# Side-chain requirements of a minibinder against a bacterial rRNA maturation factor

## The starting design

The starting design is a helical minibinder of 79 residues, modelled with its first and third helices against a bacterial rRNA maturation factor. All structures and binding effects described here are computed, not measured.

Target sequence: MIKVLVTKQSNYPVKVPAIKKKLADFFTQKGIVSDAEVTVAIVGEKKMKEIGAKYLKDGKLHNVLSFVAEDVKGKFVYPPDDKIRLGEIIVCYPVAVKESIEEGVLIDERVYELIEHGALHLLGFHHEDQV

Starting binder sequence: SPDFLEAMQGVMRAIREAARSGRLTARLLRRFARYLRRKFREYVRREGEEGARVPRVLLERFLRQIRRSAEILAEEERQ

Modelled complex:
Amino acid sequence: MIKVLVTKQSNYPVKVPAIKKKLADFFTQKGIVSDAEVTVAIVGEKKMKEIGAKYLKDGKLHNVLSFVAEDVKGKFVYPPDDKIRLGEIIVCYPVAVKESIEEGVLIDERVYELIEHGALHLLGFHHEDQV
Amino acid sequence: SPDFLEAMQGVMRAIREAARSGRLTARLLRRFARYLRRKFREYVRREGEEGARVPRVLLERFLRQIRRSAEILAEEERQ
Repeated sequence: MIKVLVTKQSNYPVKVPAIKKKLADFFTQKGIVSDAEVTVAIVGEKKMKEIGAKYLKDGKLHNVLSFVAEDVKGKFVYPPDDKIRLGEIIVCYPVAVKESIEEGVLIDERVYELIEHGALHLLGFHHEDQV
Repeated sequence: SPDFLEAMQGVMRAIREAARSGRLTARLLRRFARYLRRKFREYVRREGEEGARVPRVLLERFLRQIRRSAEILAEEERQ
């Protein structure tokens, strides 16, 4: 079973149940049928700039970023359970809104397009940056 | 069939079991790594490179964790 955890800053009007279903279906179609987990974070521009500065050392505002799960630091590192942790996908909602207008698509459609792009990256597929 | 990911999860459980019982060693971790590499090669032969693309990414992440843990344990065993 694939568990999708969705968090969001502010009250950005995303359709959380639809995101969970679509993303779980996406990973299942990619062959992830084992017990796994992924996190999706919907954030604003300030937070996305902070993340980009901290982890990528660039001054750019990103539409989506993704990070594989980091190992626990310490004297001994091993999995805390047998769940496959796919990582975290971070989407900047204001940028998604801007891009939906530019591309003539619904905001919810653009948000999910960015989430799926991040999911592909978590699985090792490479795509051009969209910002 | 997702039998490779099941083998990887089986190793995760075996590592936790050995750790809880005080039997986890650097040698045991290196044996698990060799076992998974062998199972993965068998999986690639059955499924092809494209079908094994996602399992490869997940295996490489897990193997990095195993290697790091084995190095930590090996240092402790020498002390």

Binder helix 1 follows a target loop running through Tyr78, Pro79, Asp82 and Ile84, and also reaches target Ser34 and Asp35. Helix 3 spans from target Leu123 and Phe125 to Val68, Asp71, Phe76 and Val77. Each mutant is made from, and compared with, the working design, meaning the best design up to that point.

## The target loop around Tyr78 and its flanks

For M12L with R41D, the computed result is weaker binding. Binder Met12 rests against target Pro79 and Asp82, whereas binder Arg41, on helix 2, has no stable target partner. The mutant cannot be placed reliably, so its contacts offer no explanation, and the starting design is kept.

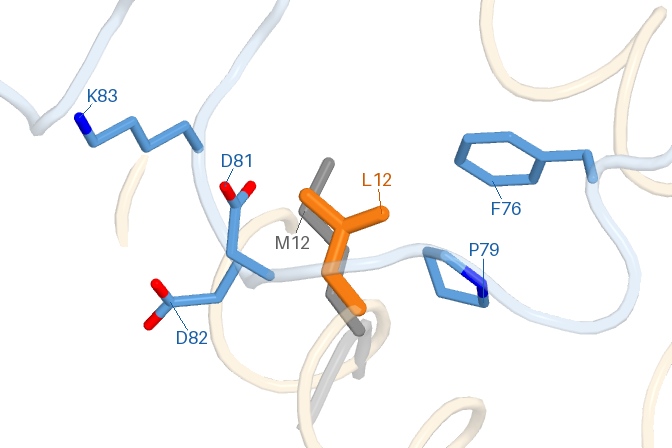
M12L beside target Pro79 and Asp82, with the old side chain gray, the new one orange and target residues blue. The close-ups each come from a single predicted structure, whose polar contacts are dashed; some don't hold up in repeat predictions, and the text doesn't count them.

The Q65T, E76W mutant is classified as strongly reducing predicted affinity. On binder helix 3, Gln65 lies against target Asp71, while binder Glu76 makes no lasting contact. A shorter, β-branched threonine might lose that reach or disfavor the helix, but the mutant's binding mode is uncertain.

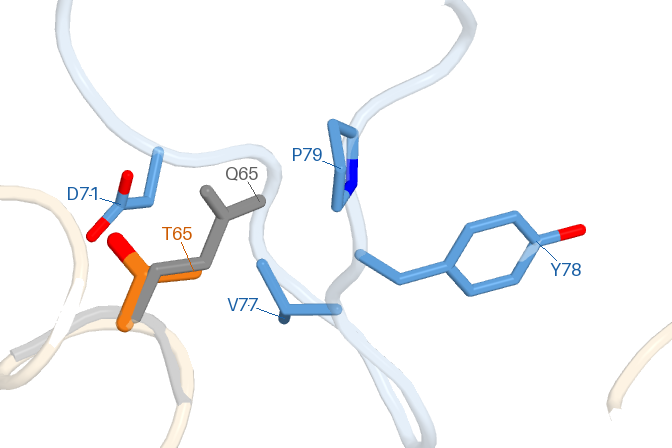
Q65T, overlaid on the earlier design's pose, near target Asp71 and Val77.

If A19G and R20E are applied, binding is expected to go up. Binder Ala19 leans on target Tyr78 and binder Arg20 has no regular partner; their replacements only graze that ring. Binder Arg16 also loses contact with target Asp81. These contacts do not explain the gain. Both mutations enter the working design.

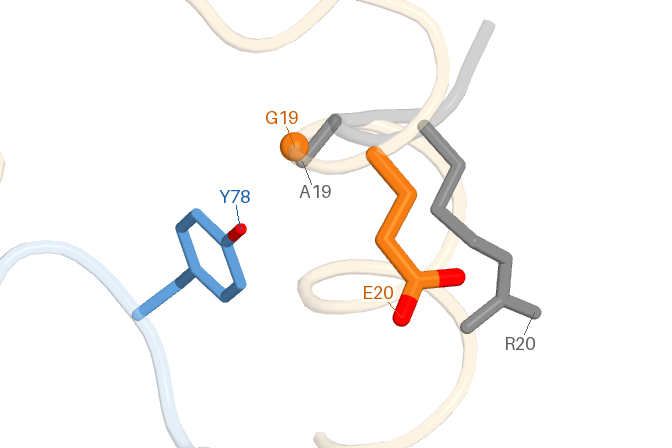
A19G and R20E beside target Tyr78.

The predicted effect of I15L with S69F is to weaken binding. Binder Ile15 sits against target Tyr78 and Pro79, contacts that leucine does not maintain. Binder Ser69 hydrogen-bonds to the backbone of target Val77; phenylalanine lacks the necessary hydroxyl and meets target Tyr78 instead. Either loss could contribute.

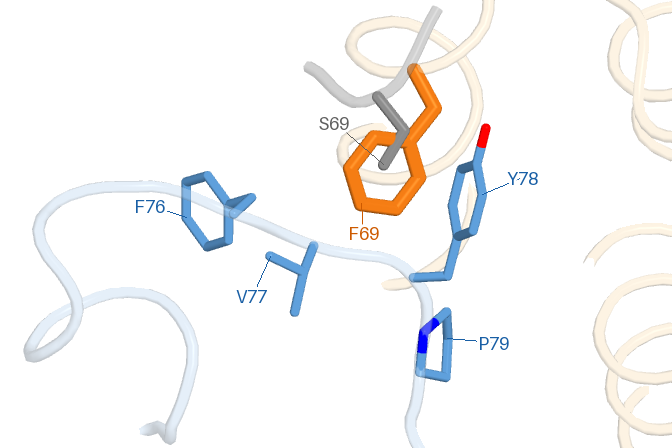
S69F near target Phe76, Val77 and Tyr78.

Relative to the working design, L5T with S69F makes the modelled interaction much weaker. Binder Leu5 occupies a hydrophobic patch formed by target Ile32 and Ile84, which a smaller, polar threonine probably suits less well. The hydroxyl of binder Ser69 is again removed. No dependable pose emerges to test either explanation.

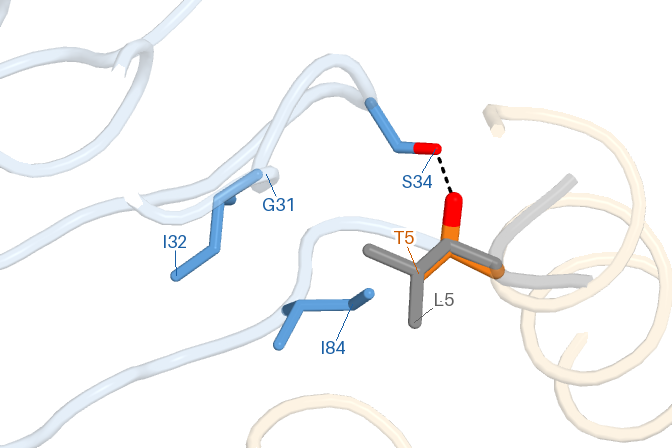
L5T near target Ile32 and Ile84.

The predicted interaction of the M12L, R53K mutant loses strength against the working design. Binder Lys53 keeps the arginine's contact with target Phe125. Binder Leu12, however, gives up methionine's contact with target Pro79 and only skims target Asp82, Lys83 and Ile84. Binder Met8 and Ile15 also disengage from target Ile84 and Pro79, respectively. Branched leucine may fit this loop less well than flexible methionine.

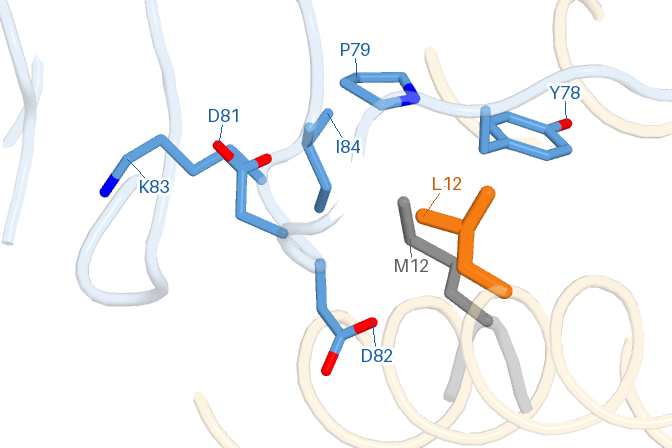
M12L among target Pro79, Asp82, Lys83 and Ile84.

## Polar contacts and the target patch at Leu123

Much weaker binding is computed for Q9Y with R64K. Binder Gln9 hydrogen-bonds to target Ser34 and the backbones of target Asp35 and Asp82, and binder Arg64 forms a salt bridge with target Glu70. A bulky tyrosine is unlikely to reproduce the amide's bonding, although the mutant has no trustworthy pose to confirm this.

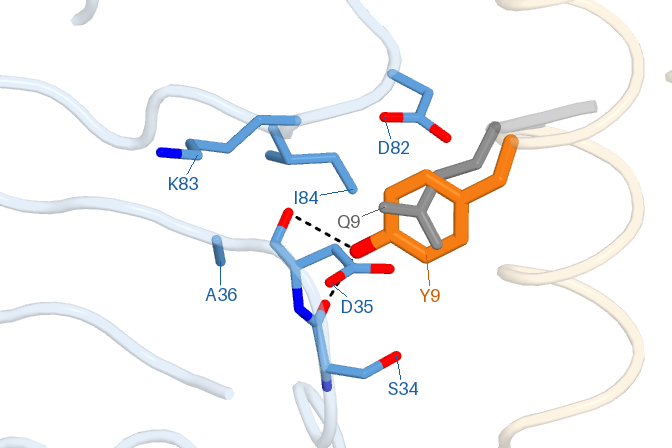
Q9Y near target Ser34, Asp35 and Asp82.

Prediction classes the E6S, R61V mutant as strongly affinity-reducing. Binder Glu6 only brushes target Ser34, but binder Arg61 lies along target Val68 and Glu70 and hydrogen-bonds to the backbone of target Leu122. Valine has neither that length nor a side-chain donor. This makes R61V the likelier cause, though the mutant's placement is unresolved.

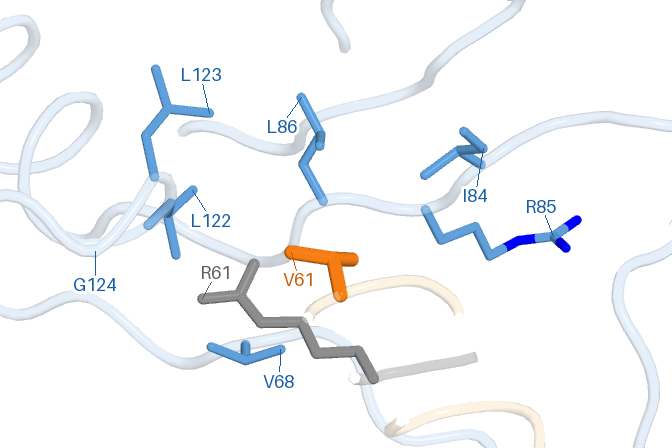
R61V near target Val68 and Leu122.

If V54I and R64Y are introduced, predicted binding stays about flat. Binder Ile54 retains valine's contacts with target Leu123 and Phe125 and adds target Lys30, while binder Tyr64 forfeits the salt bridge to target Glu70. The effects may cancel, or both may be small. Neither mutation is retained.

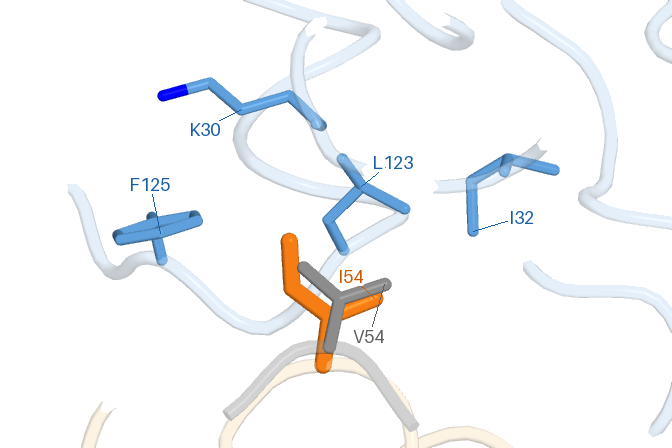
V54I among target Lys30, Leu123 and Phe125.

## The target surface between Ser34 and Asp82

What M12K with I72Q does to modelled binding is weaken it. Binder Lys12 trades methionine's contacts for target Pro80 and hydrogen bonds to the backbones of target Asp81 and Lys83. Meanwhile, binder Gln9 loses its bonds to target Ser34 and Asp35, and binder Met8 leaves target Ile84. Binder residue 72 is peripheral before and after. Lysine's new bonds may come at the expense of its neighbors.

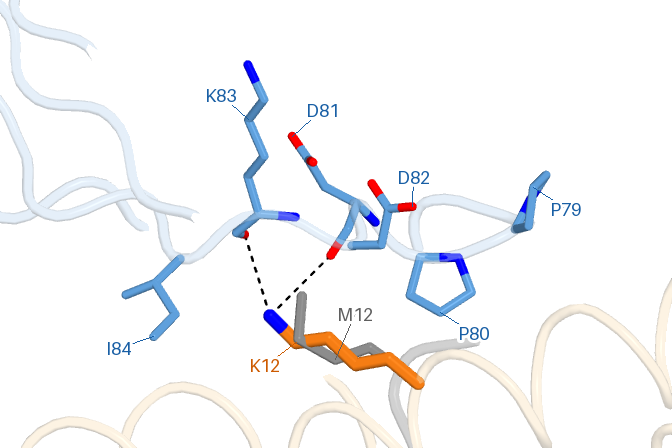
M12K beside target Pro80, Asp81 and Lys83.

Relative to the working design, D3H with Q9N makes the predicted interaction much stronger. Binder His3 settles against target Val33, which aspartate scarcely reached. Binder Asn9 preserves glutamine's hydrogen bonds and its contact with target Ile84. Binder Met12 gains target Ile84 and binder Arg16 regains target Asp81, although binder Val57 leaves target Leu123. The shorter amide may seat helix 1 more closely, but its effect is not separable from histidine's. Both mutations are carried forward.

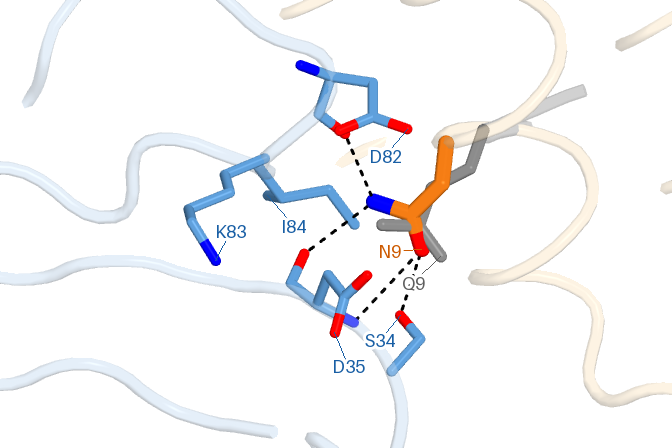
Q9N among target Ser34, Asp35, Asp82 and Ile84.

The interaction of the M12K, G51R mutant is predicted to lose considerable strength against the working design. Binder Met12 now rests on target Asp82, Lys83 and Ile84, while binder Gly51 has no consistent partner. Placing a charge beside the target isoleucine may be costly, but the mutant's contacts cannot be assigned.

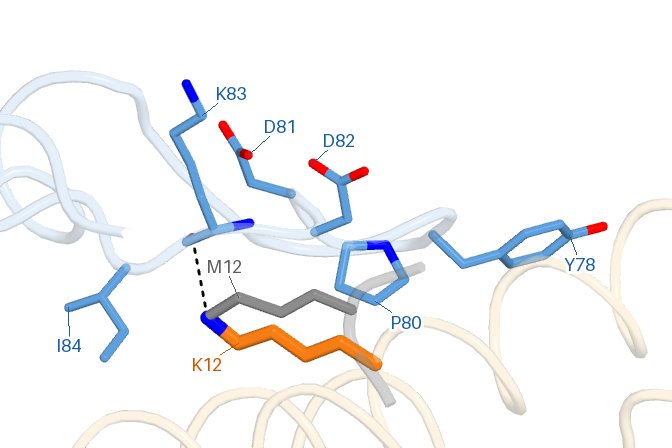
M12K near target Asp82, Lys83 and Ile84.

For M8F with N9R, computation gives much weaker binding. Binder Phe8 touches target Ile84 as methionine did. Binder Arg9 forms salt bridges with target Asp35 and Asp82, but loses the hydrogen bonds to target Ser34 and the Asp35 backbone. Despite gains elsewhere, binder His3 and Met12 release target Val33 and Ile84, respectively. Charge pairing appears a poor substitute for a compact amide here.

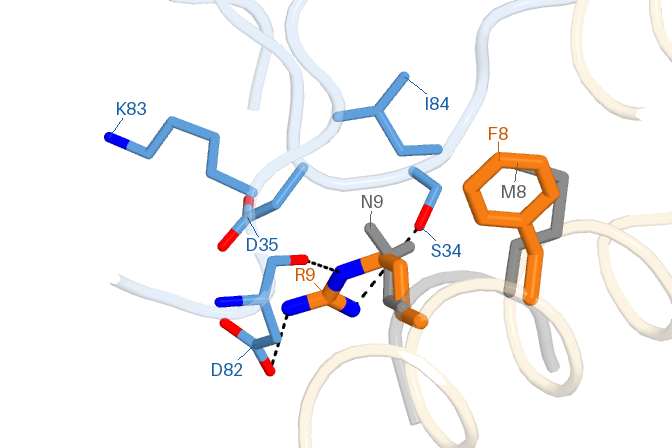
N9R and M8F near target Asp35, Asp82 and Ile84.

The E6F, M12K mutant is predicted to be strongly affinity-reducing. Binder Phe6 covers target Val33 and Ser34, where glutamate made little contact. Binder Lys12 again bonds to the backbones of target Asp81 and Lys83, as binder Asn9 loses its backbone partners and binder Met8 leaves target Ile84. The resemblance to the M12K, I72Q mutant suggests that lysine disturbs this region.

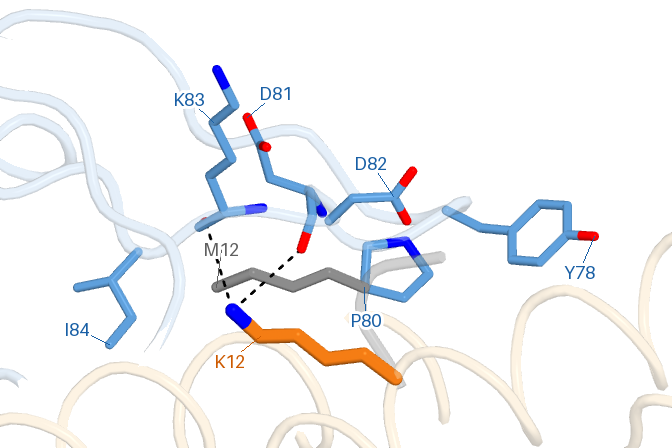
M12K near target Pro80, Asp81 and Lys83.

If M12K and L59V are applied, binding is expected to fall sharply. Binder Leu59 has no persistent target contact, and the mutant yields no reliable pose. Losing methionine's fit against target Asp82, Lys83 and Ile84 is a plausible cause, since M12K fares poorly with each companion mutation.

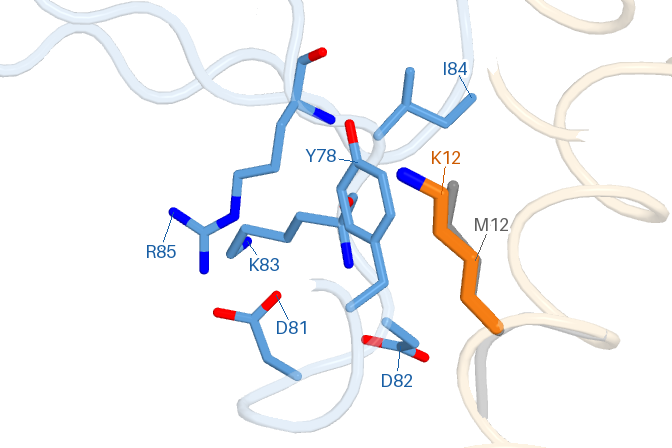
M12K, overlaid on the earlier design's pose, near target Asp82, Lys83 and Ile84.

## The binder's amino-terminal end

The modelled effect of E6F with Y43F is to strengthen binding. Binder Phe6 turns glutamate's glancing contact with target Ser34 into a firm one, and the backbone of binder Leu5 gains a hydrogen bond to that serine. Binder residue 43 has no stable target contact in either form. The contacts point toward Phe6, here with Met12 intact, although no mutant isolates it. Both mutations join the working design.

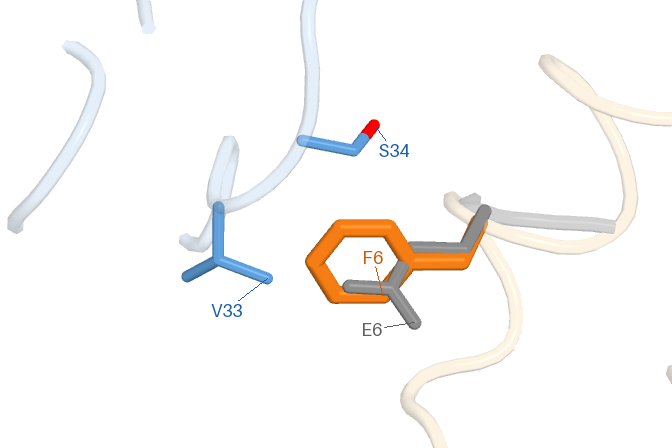
E6F beside target Val33 and Ser34.

Relative to the working design, L5F with R68I makes the computed interaction much weaker. Binder Phe5 still meets target Ile32 and Ile84, but its backbone bond to target Ser34 disappears, as does binder Asn9's contact with target Ile84. Binder Ile68 cannot keep arginine's salt bridge with target Asp71. Crowding by the ring and the lost charge pair could both matter.

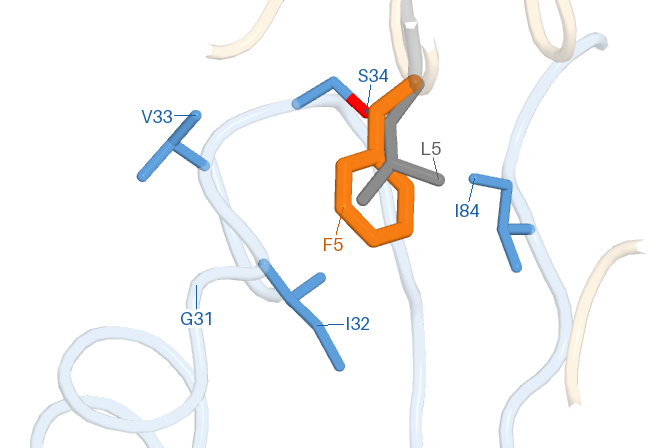
L5F among target Ile32, Ser34 and Ile84.

The predicted interaction of the H3P, N9R mutant loses much strength against the working design. Binder Pro3 abandons histidine's contact with target Val33. Binder Arg9 again exchanges hydrogen bonds to target Ser34 and the Asp35 backbone for salt bridges with target Asp35 and Asp82. Binder Leu5 loses its bond to target Ser34, and binder Met12 leaves target Ile84, consistent with arginine being too large for this site.

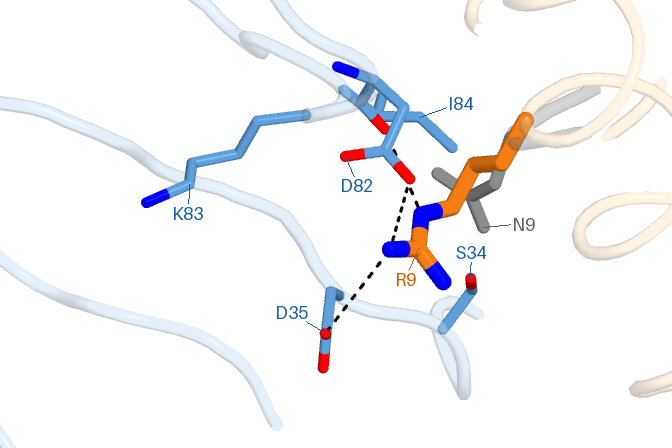
N9R near target Ser34, Asp35 and Asp82.

## The whole interface

The best design carries D3H, E6F, Q9N, A19G, R20E and Y43F. Its interface is modelled with confidence, and its predicted binding is far better than that of the starting design.

Final binder sequence: SPHFLFAMNGVMRAIREAGESGRLTARLLRRFARYLRRKFREFVRREGEEGARVPRVLLERFLRQIRRSAEILAEEERQ

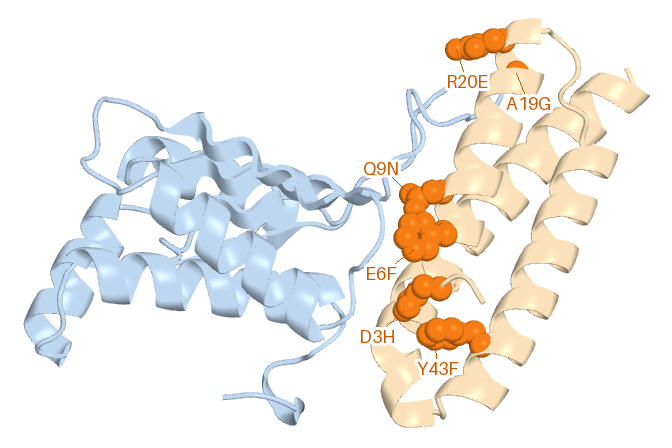
The final complex, with the target pale blue, the binder pale orange and side chains that differ from the start as orange spheres.

Because mutations came in pairs, preferences at single positions are inferences. On binder helix 1, the predictions favor a small amide at position 9, bridging target Ser34 and the Asp35 and Asp82 backbones, and a flexible, nonpolar methionine at 12. Binder Leu5 and Met8 cover target Ile84, and binder Ile15 and Arg16 cover target Tyr78 and Pro79. Ring side chains at binder positions 3 and 6 appear to suit target Val33 and Ser34.

On helix 3, the predictions favor valine or isoleucine at 54 against target Leu123 and Phe125, arginine at 61 and serine at 69 for bonding to the target backbone, and arginine at 68 opposite target Asp71.

They disfavor leucine or lysine at binder position 12, arginine or tyrosine at 9, threonine or phenylalanine at 5, and nonpolar replacements at 61, 68 or 69. They also disfavor new salt bridges or hydrogen bonds that displace the network around binder residue 9.